# Reshaping a nanobody against the major curlin subunit

The target is the major curlin subunit from Escherichia coli O157:H7.

Target sequence: GVVPQYGGGGGNHGGGGNNSGPNSELNIYQYGGGNSALALQADARNSDLTITQHGGGNGADVGQGSDDSSIDLTQRGFGNSATLDQWNGKDSHMTVKQFGGGNGAAVDQTASNSTVNVTQVGFGNNATAHQY

Starting nanobody, numbered sequentially along the chain: DVQLVESGGGLVQPGGSLRLSCAASGFTFSDYNMGWFRQAPGKEREFIGAIDGGDGDTFYAISEKGRFTISRDNSKNTLYLQMNSLRPEDTAVYYCAKTKDSGGRSLRRWVYWGQGTLVTVSS

Co-folded model of the target and the binder:
């Protein structure tokens, strides 16, 4: 189906001069059937957001609003679900990997200079992480 | 119950301006992100921008920056959308929305919606 996407910020936060714009990337790769991804990258300079879905029925809802930061989500299998939010931070990194079926992850990250890693292998695993 | 009531829509000529309001009730207004969406005929609902509950910072979809300004008045439980330099493609029903939680950027957090107010931009 149609997946709404909102790219990196529409202009400079804080002015012109040395700022070459947001320089952010938002990439969604979907392989298989019935995968859905919603992503919003806003107020996120020099940041990368990548969603990769293999299989079927996987779902992702990812928001990024931190600078110099990254989110990398990989879902392989069936019915895996992730709700990921990263905002008000700088140099923040989030990696989520879900391999199998029915795994769920919810991650909120506002901490700067920080990393969150979640790896789920199997069936029906659930993870909730908050890093502030 | 959460209630969001938009107002201020109407007919405006290209190049004109409108200010939309959203009266909110049923929750502690200042604690939540509030946002504006729109839906043109035959299209999916589109994010315009939002304002954080905490520090009041705004963020916008790339296509709307520079013409639209979101603000809030916590003393009046009211969210505003100032729209300038309006174009025919801005014709849509405009919706006020509230997140389930007090933070974040993910689109699924927007779970409470007003009934919408129609803006028509036509000469």
């Amino acid at each position: 189906g149609v997946v709404p996407q909102y790219g990196g910020g529409g202009g400079n936060h804080g002015g012109g001069g040395n700022n070459s714009g947001p320089n952010s990337e938002l990439n969604i790769y979907q392989y298989g059937g019935g995968n859905s991804a919603l992503a919003l990258q806003a107020d996120a300079r020099n940041s990368d957001l990548t969603i990769t879905q293999h299989g079927g029925g996987n779902g992702a809802d990812v928001g990024q609003g931190s600078d110099d930061s990254s989110i990398d989500l990989t879902q392989r299998g069936f019915g895996n679900s992730a709700t990921l939010d990263q905002w008000n931070g700088k140099d923040s990194h989030m990696t989520v990997k879900q391999f199998g079926g029915g795994n769920g992850a919810a991650v909120d990250q506002t901490a700067s200079n920080s990393t969150v890693n979640v790896t789920q292998v199997g069936f029906g695993n659930n993870a909730t992480a908050h890093q502030y | 119950d959460v209630q969001l009531v938009e107002s201020g829509g109407g007919l405006v000529q290209p190049g004109g301006s409108l200010r939309l309001s959203c009266a909110a009730s049923g929750f502690t207004f200042s604690d939540y992100n509030m946002g504006w969406f729109r839906q043109a005929p035959g299209k999916e609902r589109e994010f315009i921008g939002a304002i954080d509950g905490g520090d009041g910072d705004t963020f916008y979809a790339i296509s709307e920056k520079g013409r639209f300004t979101i603000s809030r008045d916590n003393s009046k439980n009211t969210l505003y959308l100032q729209m300038n330099s309006l174009r025919p493609e801005d014709t849509a029903v405009y919706y006020c929305a509230k997140t389930k939680d007090s933070g974040g950027r993910s689109l699924r957090r927007w779970v409470y919606w007003g009934q919408g107010t129609l803006v028509t931009v036509s000469s």

Every structure and every effect on binding here is a computed judgment of a modelled interface, not a measurement.

## Round 1

According to the prediction, the p.Asp57Lys and p.Arg105Met variant binds far better than the starting nanobody, which has no reliable placement on the target. In CDR3, Met105 rests against target Trp87 and makes a backbone hydrogen bond to target Asp85, while Lys57 in CDR2 only grazes target Asn88. A flexible, uncharged methionine plausibly suits the surface around the tryptophan, but the swaps arrive together and share the credit. This becomes the parent sequence.

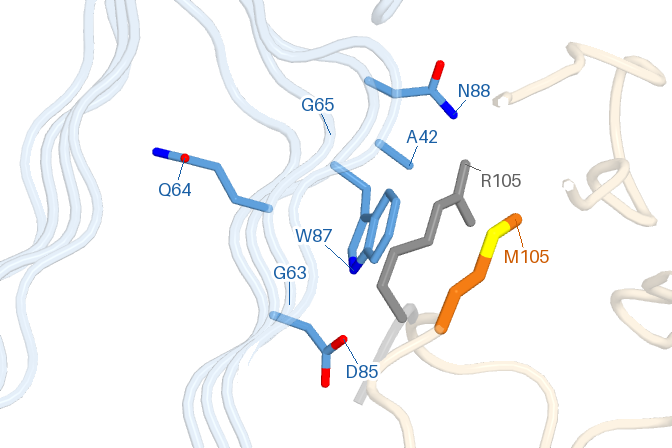
The p.Arg105Met swap near target Asp85 and Trp87, with the old side chain gray, the new one orange and target residues blue. The close-ups each come from a single predicted structure, whose polar contacts are dashed; the text follows the consensus of the predictions, so the two can differ.

## Round 2

Introducing p.Thr28Ser, p.Asn33Pro, p.Gly54Ile and p.Gly103Arg is predicted to raise binding. Where Gly103 had no lasting contact, Arg103 forms a salt bridge with target Asp108. The other swapped positions stay off the target. The nanobody also shifts, bringing its Ser106 against target Val62 and taking its Phe47 off target Ala42. The charge pair is the most visible explanation, though indirect effects on loop shape may contribute. All four swaps carry forward.

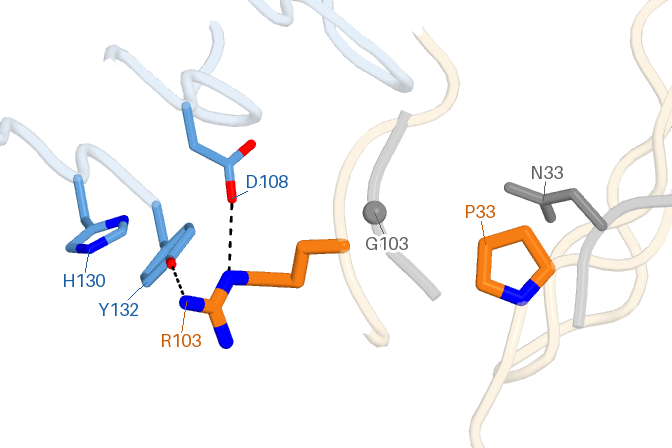
The p.Gly103Arg and p.Asn33Pro swaps, with target Asp108, His130 and Tyr132.

## Round 3

The way I see it, combining p.Ile54Asp, p.Met105Phe, p.Ser106Ala and p.Leu107Arg is a large loss for predicted binding. No convincing complex remains. In the parent sequence, Ser106 hydrogen-bonds to target Asp61 and Asp85, and Leu107 lies against target Leu38 and Leu40. Alanine removes the hydroxyl and arginine brings charge to a greasy patch. Either could hurt, as could the other swaps, and none is kept.

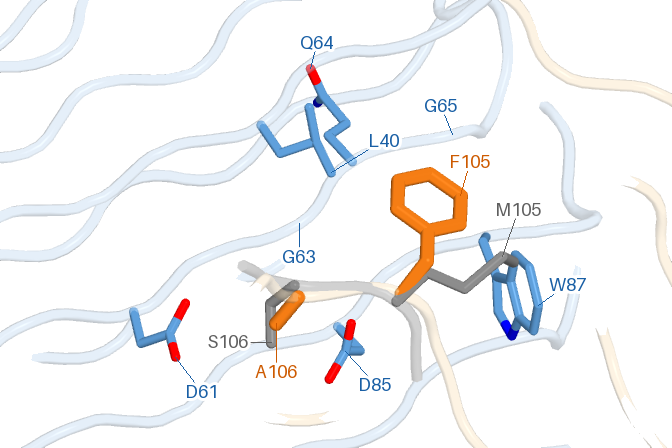
The p.Met105Phe and p.Ser106Ala swaps, with target Asp61, Asp85 and Trp87.

## Round 4

Our calculations indicate that p.Arg103His with p.Leu107Asp strongly disfavors complex formation. The nanobody loses its defined position. Histidine, shorter and mostly neutral, is a poor substitute in the salt bridge to target Asp108. Aspartate at 107 would face the target's leucines with target Asp61 nearby, probably adding repulsion to the cost of burying a charge. The parent sequence stands.

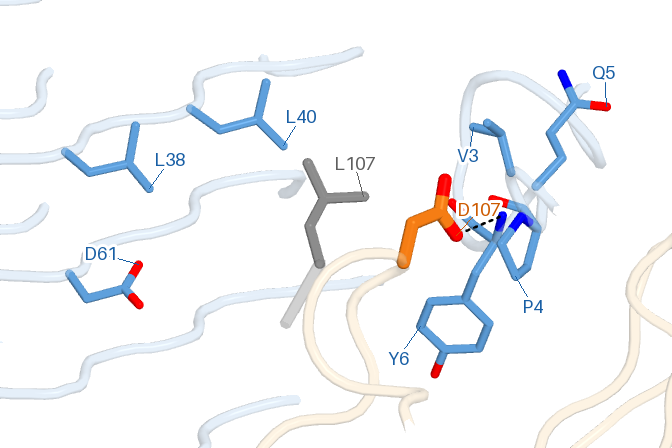
The p.Leu107Asp swap, with target Leu38, Leu40 and Asp61.

## Round 5

In silico, p.Met105Phe with p.Ser106Ala should lower affinity. In a shifted pose, Phe105 keeps target Trp87 and spreads onto target Leu40, Ala42 and Gly63 through Gly65, while binder Phe59 leaves that last glycine. Ala106 retains the backbone bond to target Asp85 but loses the hydroxyl's bonds to both aspartates. The broader packing apparently fails to repay these losses, and the pair is dropped. Round 3 fares worse still, which implicates its additional swaps at 54, 107 or both.

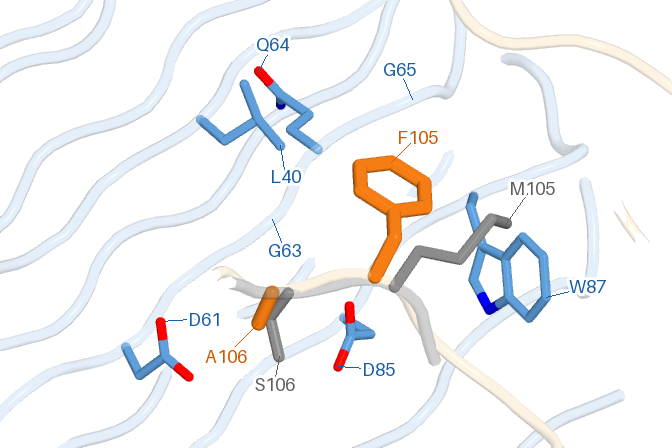
The p.Ser106Ala and p.Met105Phe swaps, with target Leu40, Asp61, Gly65, Asp85 and Trp87.

## Round 6

The prediction has the p.Arg103Gly and p.Leu107Phe variant binding worse than the parent sequence. Glycine gives up the salt bridge to target Asp108. Phe107 still covers target Leu38 and Leu40 and adds Ala39, but the nanobody moves, and its Ser106 loses the hydrogen bond to target Asp61 and the contact with Val62. The missing charge, the bulkier ring or both may be responsible. Neither swap is retained.

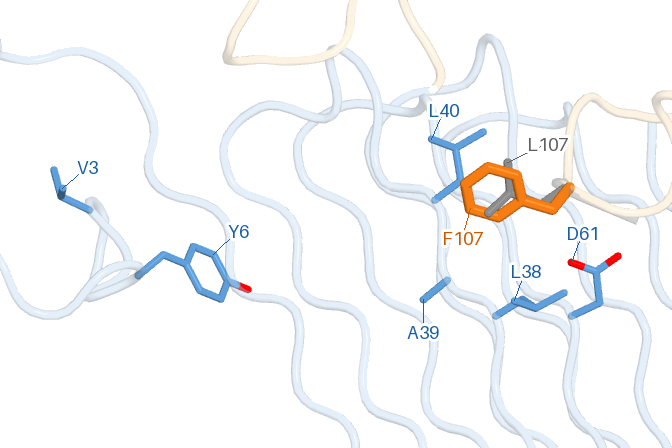
The p.Leu107Phe swap, with target Leu38, Ala39 and Leu40.

## Round 7

Introducing p.Lys57Tyr, p.Phe59Thr, p.Arg103Trp and p.Ser106Arg is expected to lower binding sharply. With no trustworthy complex to inspect, I can only reason from the parent sequence, which stays. Threonine lacks the ring that Phe59 lays on target Gly65 and Trp87, and tryptophan cannot form a salt bridge with target Asp108. Arginine at 106 complements the target's aspartates in charge but may be too long for serine's space.

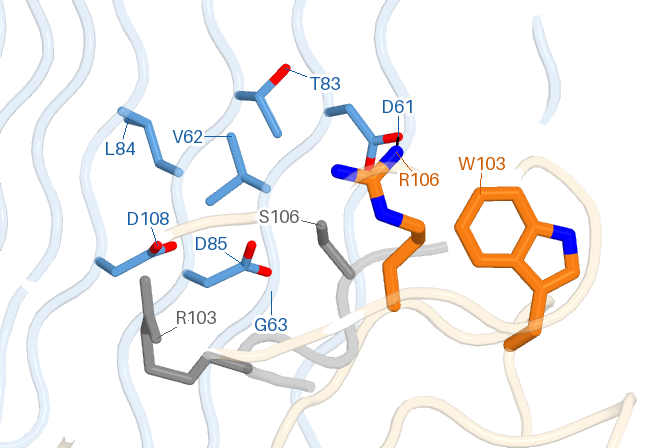
The p.Ser106Arg and p.Arg103Trp swaps, with target Asp61, Asp85 and Asp108.

## Round 8

I read p.Met105Phe, p.Ser106Ile, p.Leu107Ile and p.Arg108Ser together as a heavy loss for modelled binding. The variant finds no dependable placement and is discarded. In the parent sequence, residues 105 and 106 make backbone hydrogen bonds to target Asp85, and 107 and 108 to target Asp61. Adjacent beta-branched isoleucines could distort that arrangement, while serine lacks the reach of Arg108 across target Leu38 and Asp61.

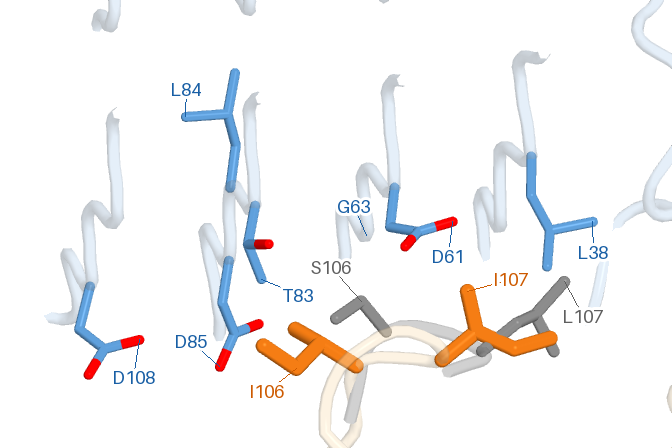
The p.Ser106Ile and p.Leu107Ile swaps, with target Leu38, Asp61 and Asp85.

## Round 9

Our calculations find p.Asp52Asn with p.Lys57Pro roughly neutral toward complex formation. Position 52 brushes target Asn88 before and after, and Pro57 sits more snugly against it than lysine did. Elsewhere, binder Glu44 and Glu46 pick up target Val2 and Tyr6, and binder Arg103 trades packing against target Asp108 for a hydrogen bond to His130. These exchanges bring no clear advantage, so the parent sequence is unchanged.

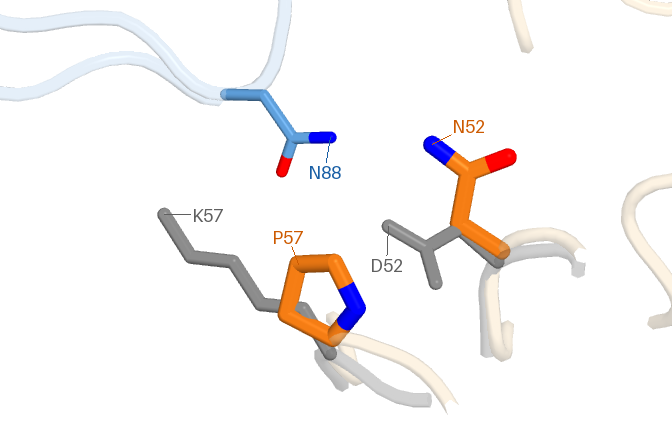
The p.Lys57Pro and p.Asp52Asn swaps, with target Asn88.

## Round 10

In silico, p.Asp52Thr, p.Thr58His, p.Arg108Tyr and p.Arg109Tyr should cut affinity severely. The binding mode becomes uncertain. Asp52 and Thr58 only skim the target in the parent sequence, whereas Arg108 lies along target Asp61 and Arg109 forms a salt bridge with target Asp85. I suspect the loss of positive charge over this acidic surface, although no swap is isolated. The set is left behind.

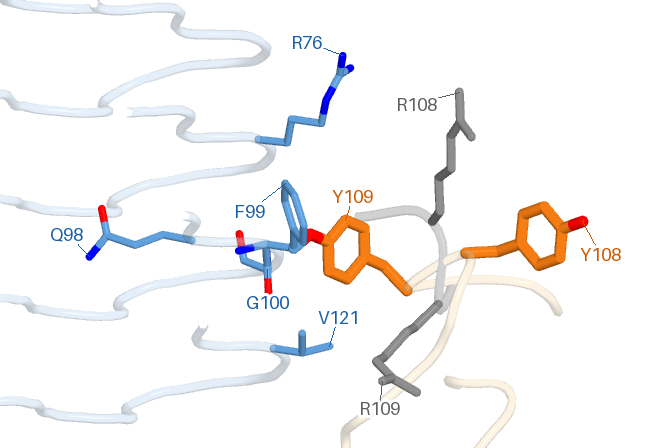
The p.Arg109Tyr and p.Arg108Tyr swaps, with the old binder superposed on the new pose near target Arg76, Gln98 and Phe99.

## Round 11

According to the prediction, the p.Lys57Leu and p.Ser106Val variant binds far worse than the parent sequence. It has no credible docking and is dropped. Lys57 makes little contact and was replaceable in round 9, so suspicion falls on Val106, which offers methyl groups where target Asp61 and Asp85 had a hydroxyl partner.

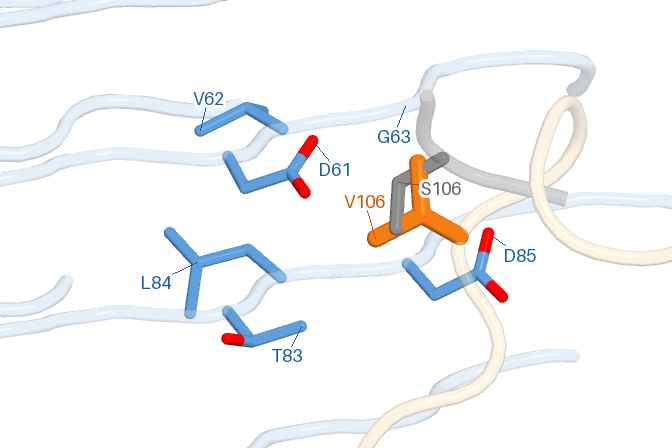
The p.Ser106Val swap, with target Asp61, Val62 and Asp85.

## Round 12

Introducing p.Pro33Asn, p.Lys57Asp, p.Arg103Gly and p.Met105Arg is predicted to weaken binding greatly. All four restore starting residues, and the complex is again unresolved. Reversion removes both the arginine paired with target Asp108 and the methionine against target Trp87. The remaining binder swaps, Ser28 and Ile54, appear insufficient by themselves. The parent sequence holds.

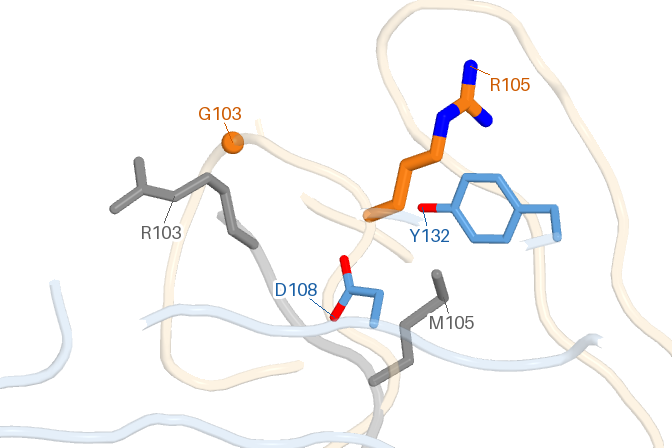
The p.Met105Arg and p.Arg103Gly swaps, with the old binder superposed on the new pose near target Asp108 and Tyr132.

## Round 13

To my eye, p.Thr58Tyr with p.Ser106Val is a major loss for computed binding. No settled interface emerges, and neither swap survives. Thr58 only grazes target Asp43, though a tyrosine could crowd it. Valine at 106 has now fared badly with different companions, strengthening the inference that the target's aspartates favor serine's small, polar side chain.

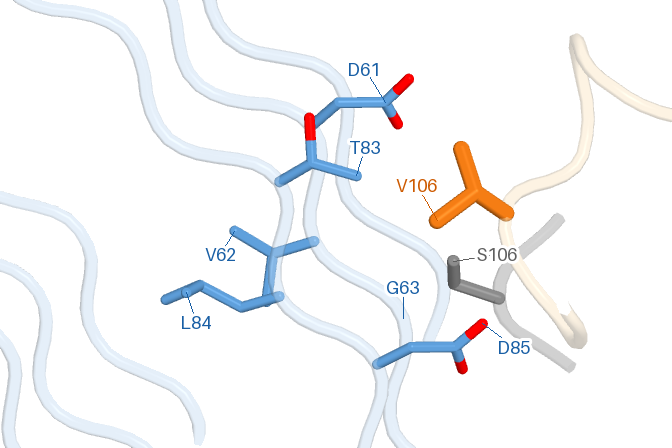
The p.Ser106Val swap, with target Asp61, Thr83 and Asp85.

## Round 14

Our calculations indicate that p.Thr58His with p.Phe59Glu heavily disfavors the complex. Although CDR3 is untouched, the nanobody can no longer be placed reliably. Glutamate removes the ring lying against target Gly65 and Trp87 and brings negative charge toward an already acidic face. That seems the likelier cause, but histidine beside target Asp43 may contribute. The parent sequence remains.

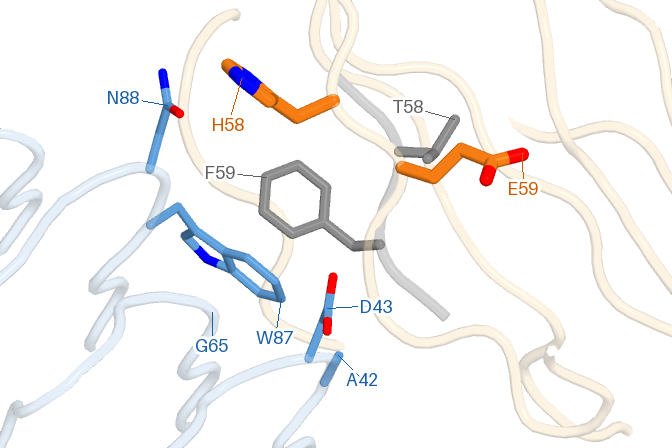
The p.Phe59Glu and p.Thr58His swaps, with target Asp43, Gly65 and Trp87.

## Round 15

In silico, p.Phe29Ile with p.Asp55Ser should raise affinity. Position 29 in CDR1 has no persistent contact either way, and Ser55 just reaches target Asn88, which the aspartate did not. These contacts do not explain the gain. Shedding a negative charge near an acidic target might help, as might altered loop packing. Both swaps enter the parent sequence.

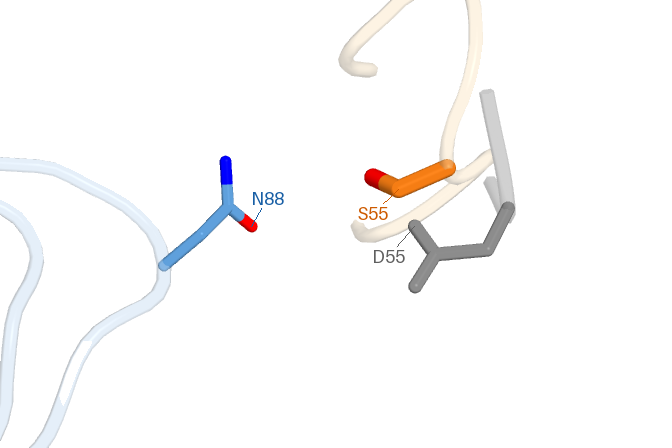
The p.Asp55Ser swap, with target Asn88.

## Round 16

By the prediction, the p.Lys57His and p.Gly104Asn variant binds far worse than the new parent sequence. It yields no well-defined complex and is set aside. The old contacts are light, Lys57 with target Asn88 and Gly104 with target Asp85 and Trp87, so they explain little. Glycine may permit a turn or close approach that asparagine disrupts, though the histidine cannot be excluded.

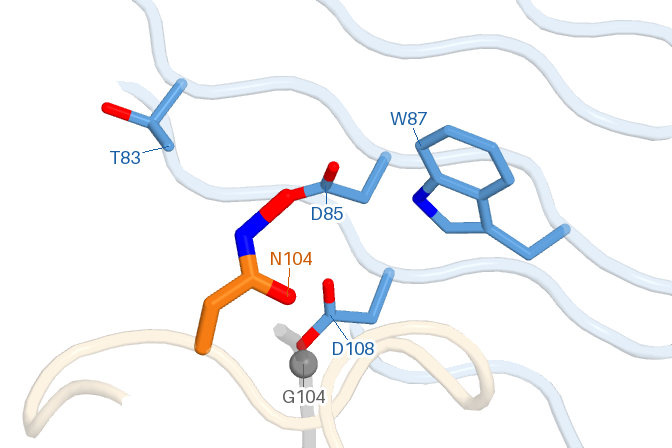
The p.Gly104Asn swap, with target Thr83, Asp85 and Trp87.

## Round 17

Introducing p.Lys100Arg and p.Asp101Tyr is expected to leave binding about the same. Neither position engages the target steadily, before or after. Binder framework residues Arg45, Glu46 and Phe47 gain contacts with target Tyr6, while binder Phe59 and Arg109 lose packing against target Ala42 and Asp85, respectively. The changes may cancel, and the swaps are not adopted.

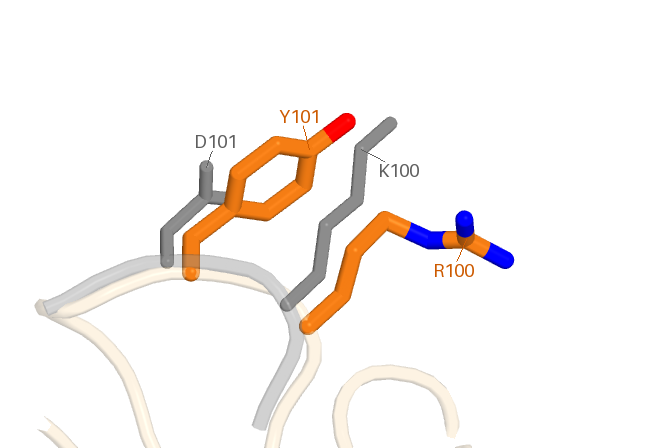
The p.Lys100Arg and p.Asp101Tyr swaps, with no target residue close enough to be drawn.

## What the predictions favor

The best design comes from round 15 and is predicted to bind far better than the start. It carries p.Thr28Ser, p.Phe29Ile, p.Asn33Pro, p.Gly54Ile, p.Asp55Ser, p.Asp57Lys, p.Gly103Arg and p.Arg105Met.

Final sequence: DVQLVESGGGLVQPGGSLRLSCAASGFSISDYPMGWFRQAPGKEREFIGAIDGISGKTFYAISEKGRFTISRDNSKNTLYLQMNSLRPEDTAVYYCAKTKDSRGMSLRRWVYWGQGTLVTVSS

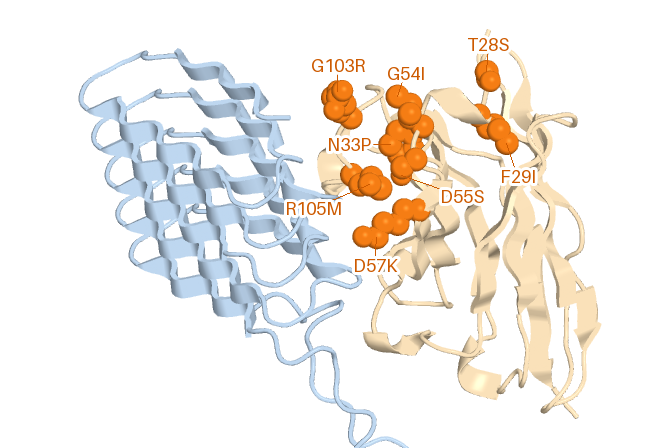
The final complex, with the target pale blue, the binder pale orange and side chains that differ from the start as orange spheres.

The predictions favor a CDR3 lying across the target's strands, with binder residues 105 to 108 making backbone hydrogen bonds to target Asp85 and Asp61. The preferred side chains are a flexible, nonpolar methionine at 105 against target Trp87, a small hydrogen-bonding serine at 106 between the aspartates, and a leucine at 107 on target Leu38 and Leu40. Arginines at 103, 108 and 109 meet target Asp108, Asp61 and Asp85, respectively, though only Arg109 forms a salt bridge in the final model.

Outside CDR3, the favored binder keeps an aromatic Phe59 against target Ala42, Gly65, Trp87 and Asn88. Its Asp52 hydrogen-bonds to target Asn88, and its framework adds Phe47 on target Leu40, Ile62 on target Gly7 and Pro22, and a backbone bond between Tyr60 and target Asp43.

Because every round combines swaps, the cautions are inferences. The predictions argue against losing the hydroxyl or adding bulk at 106, placing charge at 59, 105 or 107, stripping the interface arginines, and possibly enlarging Gly104. Positions away from this core appear to offer more room for change.